# Tuning a nanobody against the UPF0225 protein EBO15_14310

A tryptophan on a beta strand, grouped with two phenylalanines and a leucine, marks the hydrophobic patch at this site on EBO15_14310, a UPF0225 protein from Actinomadura harenae. Every structure and binding outcome here is computed, and nothing has been measured.

Target sequence: MAERGAEGCPCGLGAAYRDCCGRFHRGEAAAGTAELLMRSRYSAFVKLDAGYLLRSWHPATRPEGLEFEPGLRWEGLEIVRTVDGAVGDTRGVVEFRARYVQDGEPGELHEVSRFVRHDDAWVYVSGRIQA

Starting nanobody: QVQLQESGGGLVQAGGSLRLSCAASGTIFRNYEMGWYRQAPGKQREWVAGILSFGSLTYADFVKGRFTISRDNAKNTVFLQMNSLKPEDTAVYYCNRLDTYDDIEAGPWGKGTQVTVSS

The two are predicted to dock like this:
């Protein structure tokens, strides 16, 4: 079994989880761009980290709590494009494709997600699933 | 246009269980955030449970621990398992796309399915 932090981060940036999205999940750093926030939230879905997902969610759109659909496994993330969302911006849009397997059936989530800065942090606002 | 049909309601004693189904025409359930709503006589329609884009599940506080939302993508169907039913759960239950900033593809409400819980 791999040690903690020995596995590559689910977000696809190539660093070990512990030294990549794990820092955000543990509260040791904050994502500095909308894309990095999107990658950190993807990793949180892989790790079933509801706490991180809720605290990185804009309060106006945040659900009261989260559970996770059983039998769903995420297998990869591709960032298709971004609009704004850089250091210094206050809004950002990230379009991505995320591959999954649900009860043995492969699938893909294609979404355009909106992010804003709120209280000195990037947060997720909403997403529009693409056909 | 998506058409949704609810089924599985009925009369049940308090403490009982029912499983509701929501069938869609077409193959697009995975492309939408889906939810269950209910409307009791004389009350506004209220949200009950939802499946969000990454497969996360969320529940209204008044049903948490008693109801479970799920889906079967092969059958293009969303379910609501309702356990430990109370008379207060008596309502017509509807499925629909969850409210989003973009309501463009949401269809009209269906007829719903009646759930009646006797004391």
């Amino acid at each position: 079994m791999a040690e903690r932090g020995a596995e590559g981060c689910p977000c696809g940036l190539g660093a070990a989880y512990r030294d990549c999205c794990g820092r955000f999940h543990r509260g040791e750093a904050a994502a500095g761009t909308a894309e990095l926030l999107m990658r950190s939230r993807y990793s949180a879905f892989v790790k079933l980290d509801a706490g991180y997902l809720l605290r990185s969610w804009h309060p106006a759109t945040r659900p009261e709590g989260l559970e996770f659909e059983p039998g769903l496994r995420w297998e990869g993330l591709e960032i298709v494009r971004t609009v704004d969302g850089a250091v210094g911006d206050t809004r950002g849009v990230v379009e991505f494709r995320a591959r999954y397997v649900q009860d043995g059936e492969p699938g893909e989530l294609h979404e355009v997600s909106r992010f804003v800065r709120h209280d000195d942090a990037w947060v997720y606002v909403s997403g529009r699933i693409q056909a | 246009q998506v058409q949704l049909q609810e089924s599985g309601g009925g009369l049940v004693q308090a403490g009982g269980s029912l499983r509701l189904s929501c069938a869609a025409s077409g193959t697009i359930f995975r492309n939408y955030e889906m939810g269950w709503y209910r409307q009791a006589p004389g009350k506004q329609r209220e949200w009950v449970a939802g499946i969000l884009s990454f497969g996360s599940l969320t529940y209204a506080d008044f049903v948490k621990g008693r109801f479970t939302i799920s889906r079967d993508n092969a059958k293009n169907t969303v379910f609501l398992q309702m356990n430990s039913l109370k008379p207060e759960d008596t309502a017509v239950y509807y499925c629909n796309r969850l409210d989003t900033y973009d309501d463009i593809e949401a269809g009209p409400w269906g007829k719903g399915t009646q759930v009646t819980v006797s004391s």

Numbering runs sequentially along each chain, with no antibody scheme. At the start, the binder's CDR2 loop sets Phe54 against that tryptophan, target Trp74, and runs alongside the target loop carrying Glu67 and Glu69. CDR3 reaches target Arg128. All mutations are in the binder, and each is made on the working design, meaning the best so far.

## 1. Arg30 to Ser and Phe54 to Met

This pair scores level with the starting nanobody, which remains the working design. In CDR1, Arg30 only grazes target Tyr100, and serine grazes Ile129. Phe54 lies against target Met38, Tyr42, Phe45, Trp74, Phe96 and Leu109, and flexible, hydrophobic methionine keeps all but Met38. Losses elsewhere, including binder Asp102's salt bridge to target Arg128, bring no evident net cost.

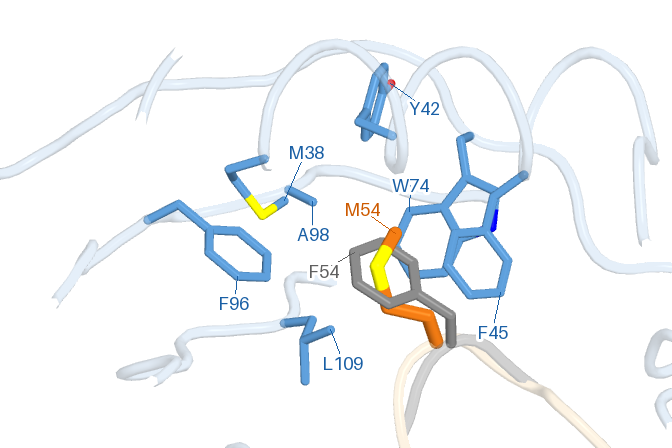
Phe54 to Met beside target Phe45, Trp74 and Phe96, with the old side chain gray, the new one orange and target residues blue. In every panel, a dashed line is a polar contact in that particular model; the text counts only contacts that most of the models share.

## 2. Arg30 to Ser and Thr58 to Val

The result is superior by the score, and both mutations carry forward. In CDR2, Thr58 touches target Pro63 and hydrogen bonds to the Gly65 backbone. Valine gives up that bond but rests against both Pro63 and Leu66, plausibly a better match for these nonpolar residues. Position 30 stays peripheral, although valine is never tested without Ser30.

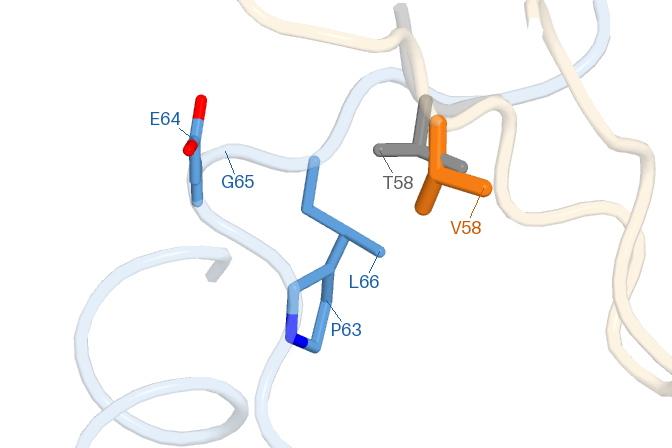
Thr58 to Val beside target Pro63, Gly65 and Leu66.

## 3. Ser53 to Glu and Tyr101 to Asp

This design is predicted to bind far more weakly. Ser53 in CDR2 hydrogen bonds to target Glu111. Glutamate gains a salt bridge to target Arg41 and a hydrogen bond to Tyr124, but puts a negative charge beside Glu111. In CDR3, Asp101 loses tyrosine's packing against target Arg114 and Ser126. Repulsion and lost packing may both contribute.

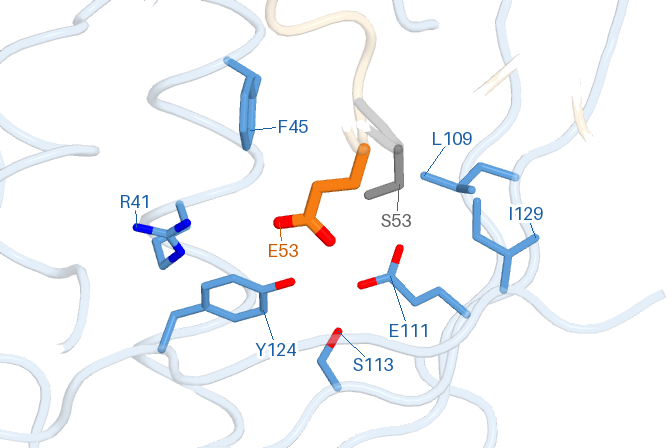
Ser53 to Glu near target Arg41, Glu111 and Tyr124.

## 4. Phe54 to Leu and Thr100 to Met

Together these are predicted to impair binding severely. Leucine keeps target Phe45, Trp74 and Leu109 but misses Met38, Tyr42 and Phe96. Methionine at 54 does reach Phe96, so leucine may be too short. However, CDR3 changes too: position 100 loses its faint touch on target Gly127, and Tyr101 leaves target Arg114.

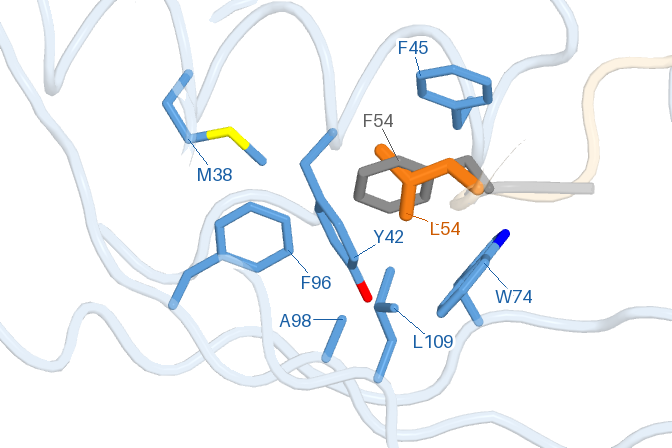
Phe54 to Leu among target Phe45, Trp74, Phe96 and Leu109.

## 5. Ser53 to Arg and Ile104 to Val

By the score, this design is far inferior. Arginine looks attractive, forming a salt bridge with target Glu111 and hydrogen bonds to Tyr124 and the Gly127 backbone, and those gains do not explain the result. Its bulk may be costly. In CDR3, Val104 also loses isoleucine's contact with target Arg128, and Tyr101 slips off target Arg114.

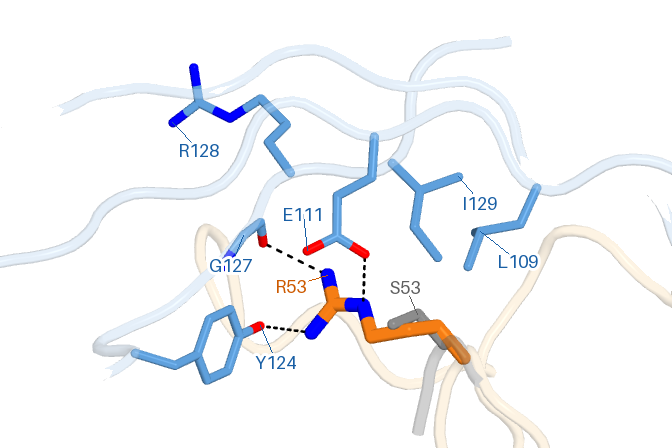
Ser53 to Arg near target Glu111, Tyr124 and Gly127.

## 6. Ser53 to Asn and Tyr101 to Leu

Much weaker binding is predicted. Asparagine preserves the hydrogen bond to target Glu111 but loses Ile129, while Leu101 holds no lasting contact where tyrosine meets target Arg114 and Ser126. Keeping the hydrogen bond is evidently not enough, and either mutation could be responsible.

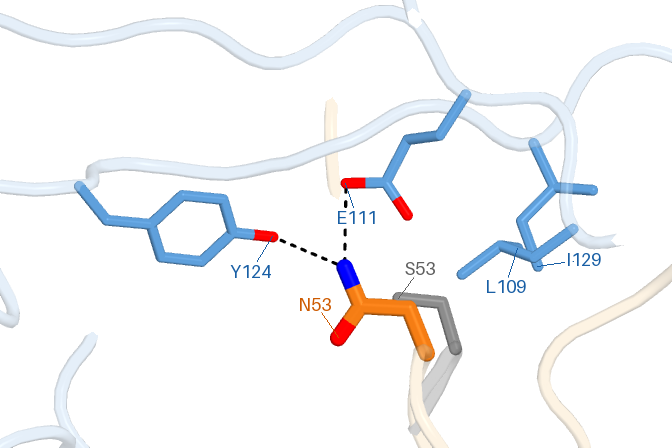
Ser53 to Asn beside target Leu109, Glu111 and Ile129.

## 7. Tyr32 to Ser and Leu57 to Asn

This pair is far inferior by the score. In the working design, Tyr32 of CDR1 merely brushes target Ile129, whereas Leu57 of CDR2 lies along target Glu67, Phe68 and Glu69, with a backbone hydrogen bond to Glu67. Polar asparagine may replace that packing poorly, but the variant has no reliable pose in which to check.

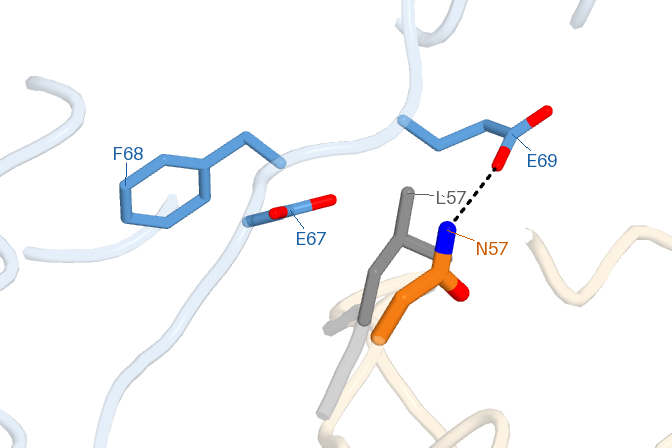
Leu57 to Asn with target Glu67, Phe68 and Glu69.

## 8. Phe54 to Met and Asp102 to Gly

Predicted binding is essentially unchanged, so the working design stays. Methionine retains target Phe45, Trp74, Phe96 and Leu109 while releasing Met38 and Tyr42. Glycine removes the CDR3 salt bridge to target Arg128, suggesting that this bridge is dispensable, at least alongside Met54.

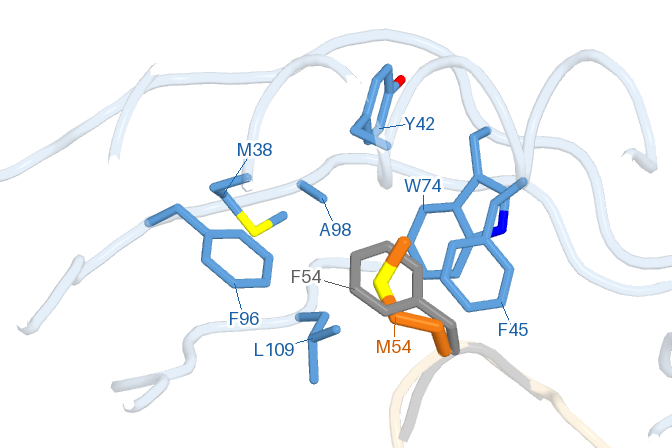
Phe54 to Met among target Tyr42, Phe45, Trp74 and Phe96.

## 9. Phe54 to Met and Ser56 to Ile

This combination is predicted to bind more tightly and becomes the working design. Met54 makes the same contacts as in design 8. Nearby in CDR2, Ser56 touches only target Leu66, but isoleucine spans Phe45, Trp57 and Leu66. Burying more hydrophobic surface is a plausible explanation, though Ile56 is never tested without Met54. Binder Tyr59 also gains target Glu67, while binder Ser53 leaves target Leu109.

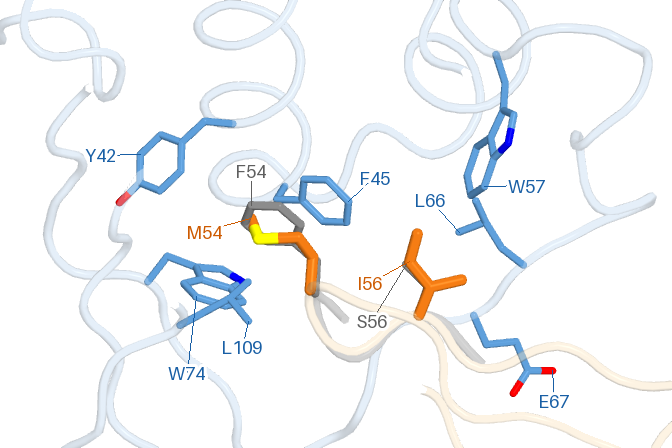
Phe54 to Met and Ser56 to Ile with target Phe45, Trp57, Leu66 and Trp74.

## 10. Asn31 to Asp and Tyr32 to Asn

The score hardly moves, and neither mutation is kept. Asn31 rests on target Ala131, whereas aspartate only skims Ala131 and Ile129. Position 32 brushes target Ile129 before and after. CDR1 seems to contribute little at this edge of the site.

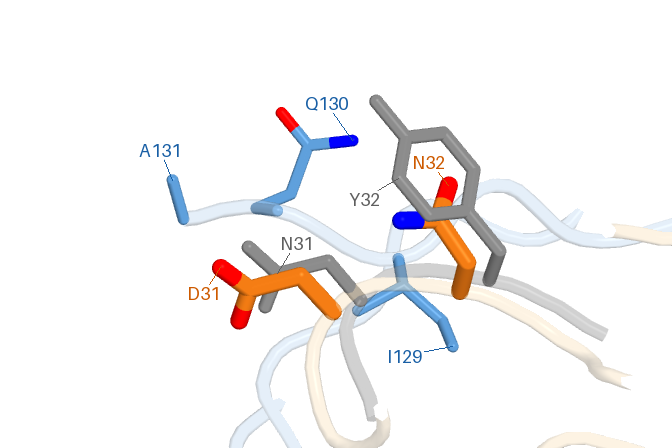
Asn31 to Asp and Tyr32 to Asn near target Ile129 and Ala131.

## 11. Ser53 to Asn and Leu57 to Tyr

These mutations are predicted to impair binding greatly. Asn53 keeps the bond to target Glu111 and adds one to the Gly127 backbone. Tyr57 keeps the backbone bond to target Glu67 but trades Phe68 for Pro70. Losing Phe68 may matter, as may enlarging position 53, since both designs containing Asn53 fare badly.

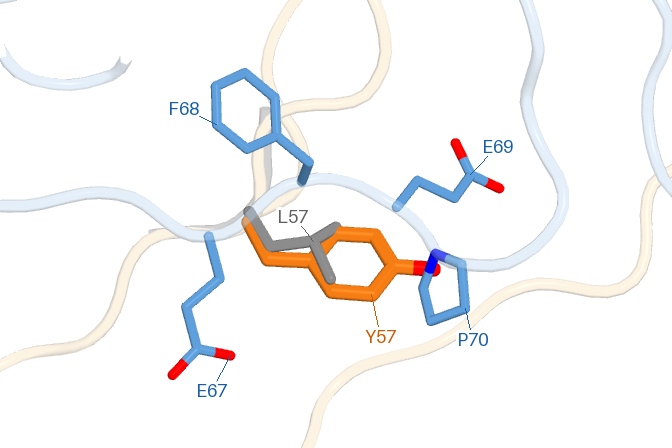
Leu57 to Tyr along target Glu67, Phe68, Glu69 and Pro70.

## 12. Leu57 to Glu and Asp102 to Gln

The score rates this design far inferior. Glu57 holds the backbone bond but loses target Phe68 and brings its charge close to target Glu67, probably a poor match for this acidic loop. Gln102 also gives up the salt bridges that Asp102 now makes with target Arg114 and Arg128.

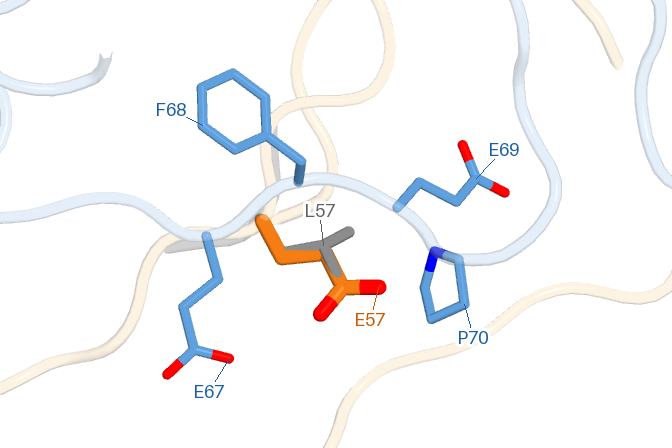
Leu57 to Glu beside target Glu67, Phe68 and Glu69.

## 13. Gly55 to Asp and Leu57 to Phe

The prediction is for far weaker binding, with no dependable pose. Gly55 in CDR2 normally pairs its backbone with that of target Glu69. Aspartate would add bulk and negative charge there, while phenylalanine could disturb leucine's fit along the same loop. Both explanations are conjecture.

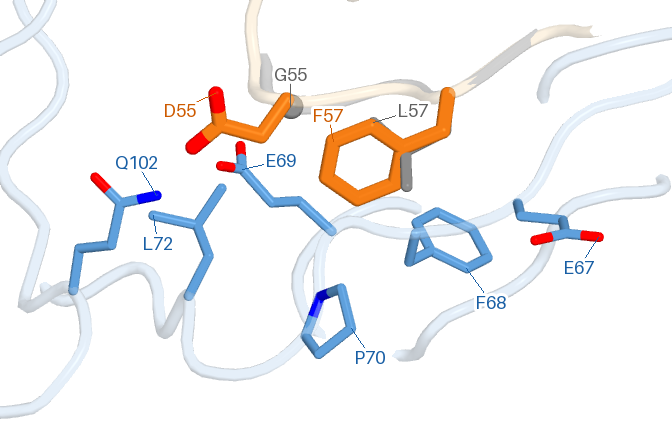
Gly55 to Asp and Leu57 to Phe, laid onto the working design's pose, near target Glu67, Phe68 and Glu69.

## 14. Ile56 to Val and Tyr101 to Phe

This one roughly ties with the working design and is not adopted. Valine keeps target Phe45 and Leu66 but loses Trp57. Tyr101 now sits against target Thr61 and Val125, and phenylalanine does likewise, suggesting that the hydroxyl is unnecessary.

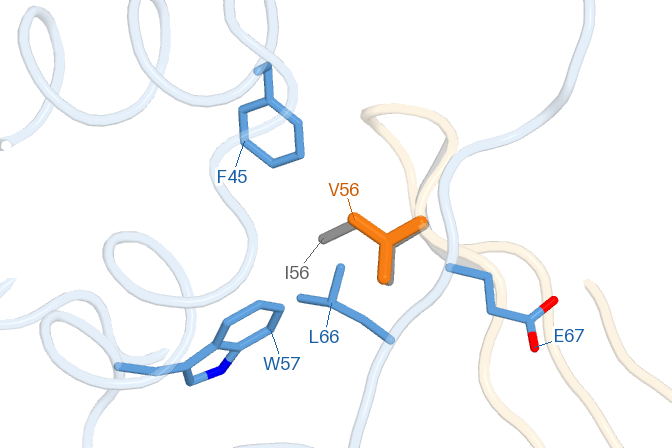
Ile56 to Val near target Phe45, Trp57 and Leu66.

## 15. Leu52 to Ile and Asp102 to Glu

This design is inferior by the score. Either residue at position 52 of CDR2 contacts target Trp57, while Glu102 loses the bridges to target Arg114 and Arg128 despite keeping its charge. Since design 8 tolerates glycine at 102 in an earlier background, the lost bridges may not be the whole story. Isoleucine's different branching could also matter.

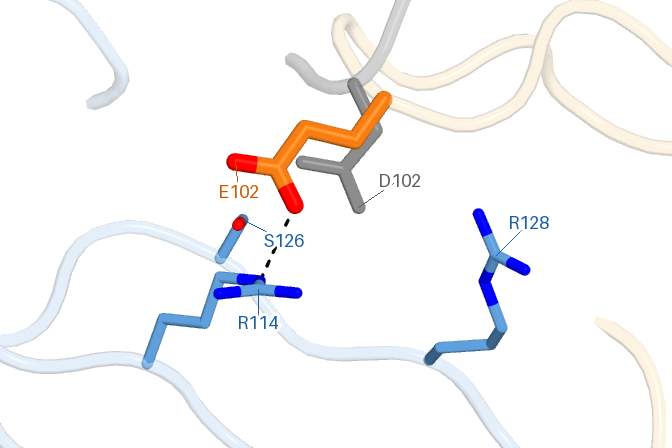
Asp102 to Glu near target Arg114 and Arg128.

## 16. Tyr32 to Lys and Ser53 to Trp

Binding is predicted to be greatly impaired, and no trustworthy pose emerges. Tyr32 has only a glancing contact to lose, but Ser53 bonds to target Glu111 and touches Ile129. Tryptophan may be too large there, although a contribution from lysine cannot be excluded.

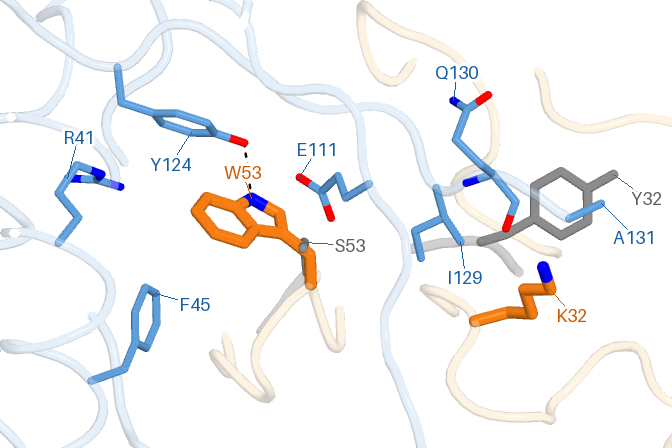
Tyr32 to Lys and Ser53 to Trp with target Glu111, Tyr124 and Ile129.

## What this target wants from a binder

Design 9 is the best overall, combining Arg30 to Ser, Phe54 to Met, Ser56 to Ile and Thr58 to Val. It is far superior to the start by the score, and its interface is predicted with confidence.

Final sequence: QVQLQESGGGLVQAGGSLRLSCAASGTIFSNYEMGWYRQAPGKQREWVAGILSMGILVYADFVKGRFTISRDNAKNTVFLQMNSLKPEDTAVYYCNRLDTYDDIEAGPWGKGTQVTVSS

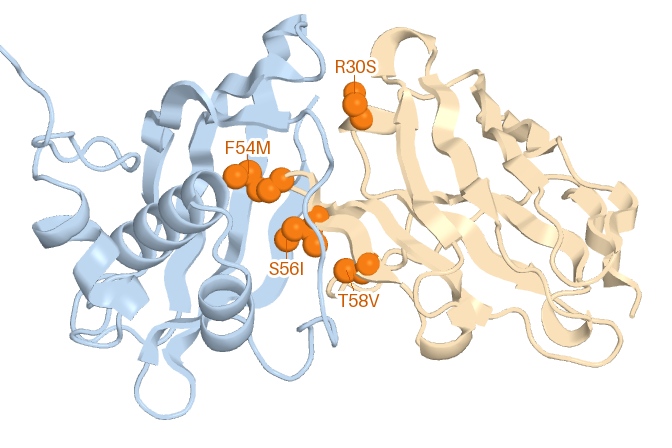
The final complex, with the target pale blue, the binder pale orange and side chains that differ from the start as orange spheres.

The predictions favor an interface carried by a largely hydrophobic CDR2. Position 54 suits methionine or phenylalanine, which reach target Phe96 as well as Phe45, Trp74 and Leu109. Isoleucine or valine at 56 covers target Phe45 and Leu66, Val58 meets target Pro63, and Leu52 meets target Trp57. Gly55 and Leu57 pair their backbones with the target's acidic loop, where binder framework residue Arg71 forms a salt bridge to target Glu69. Small, polar Ser53 bonds to target Glu111.

In CDR3, the predictions favor an aromatic ring at 101 and support keeping Asp102 near the target's arginines, while CDR1 looks more permissive. They argue against enlarging Ser53, replacing Leu57, using leucine at 54, or placing acidic side chains beside target Glu67, Glu69 or Glu111. Each of these preferences is inferred from paired mutations, so the share of any single position remains uncertain.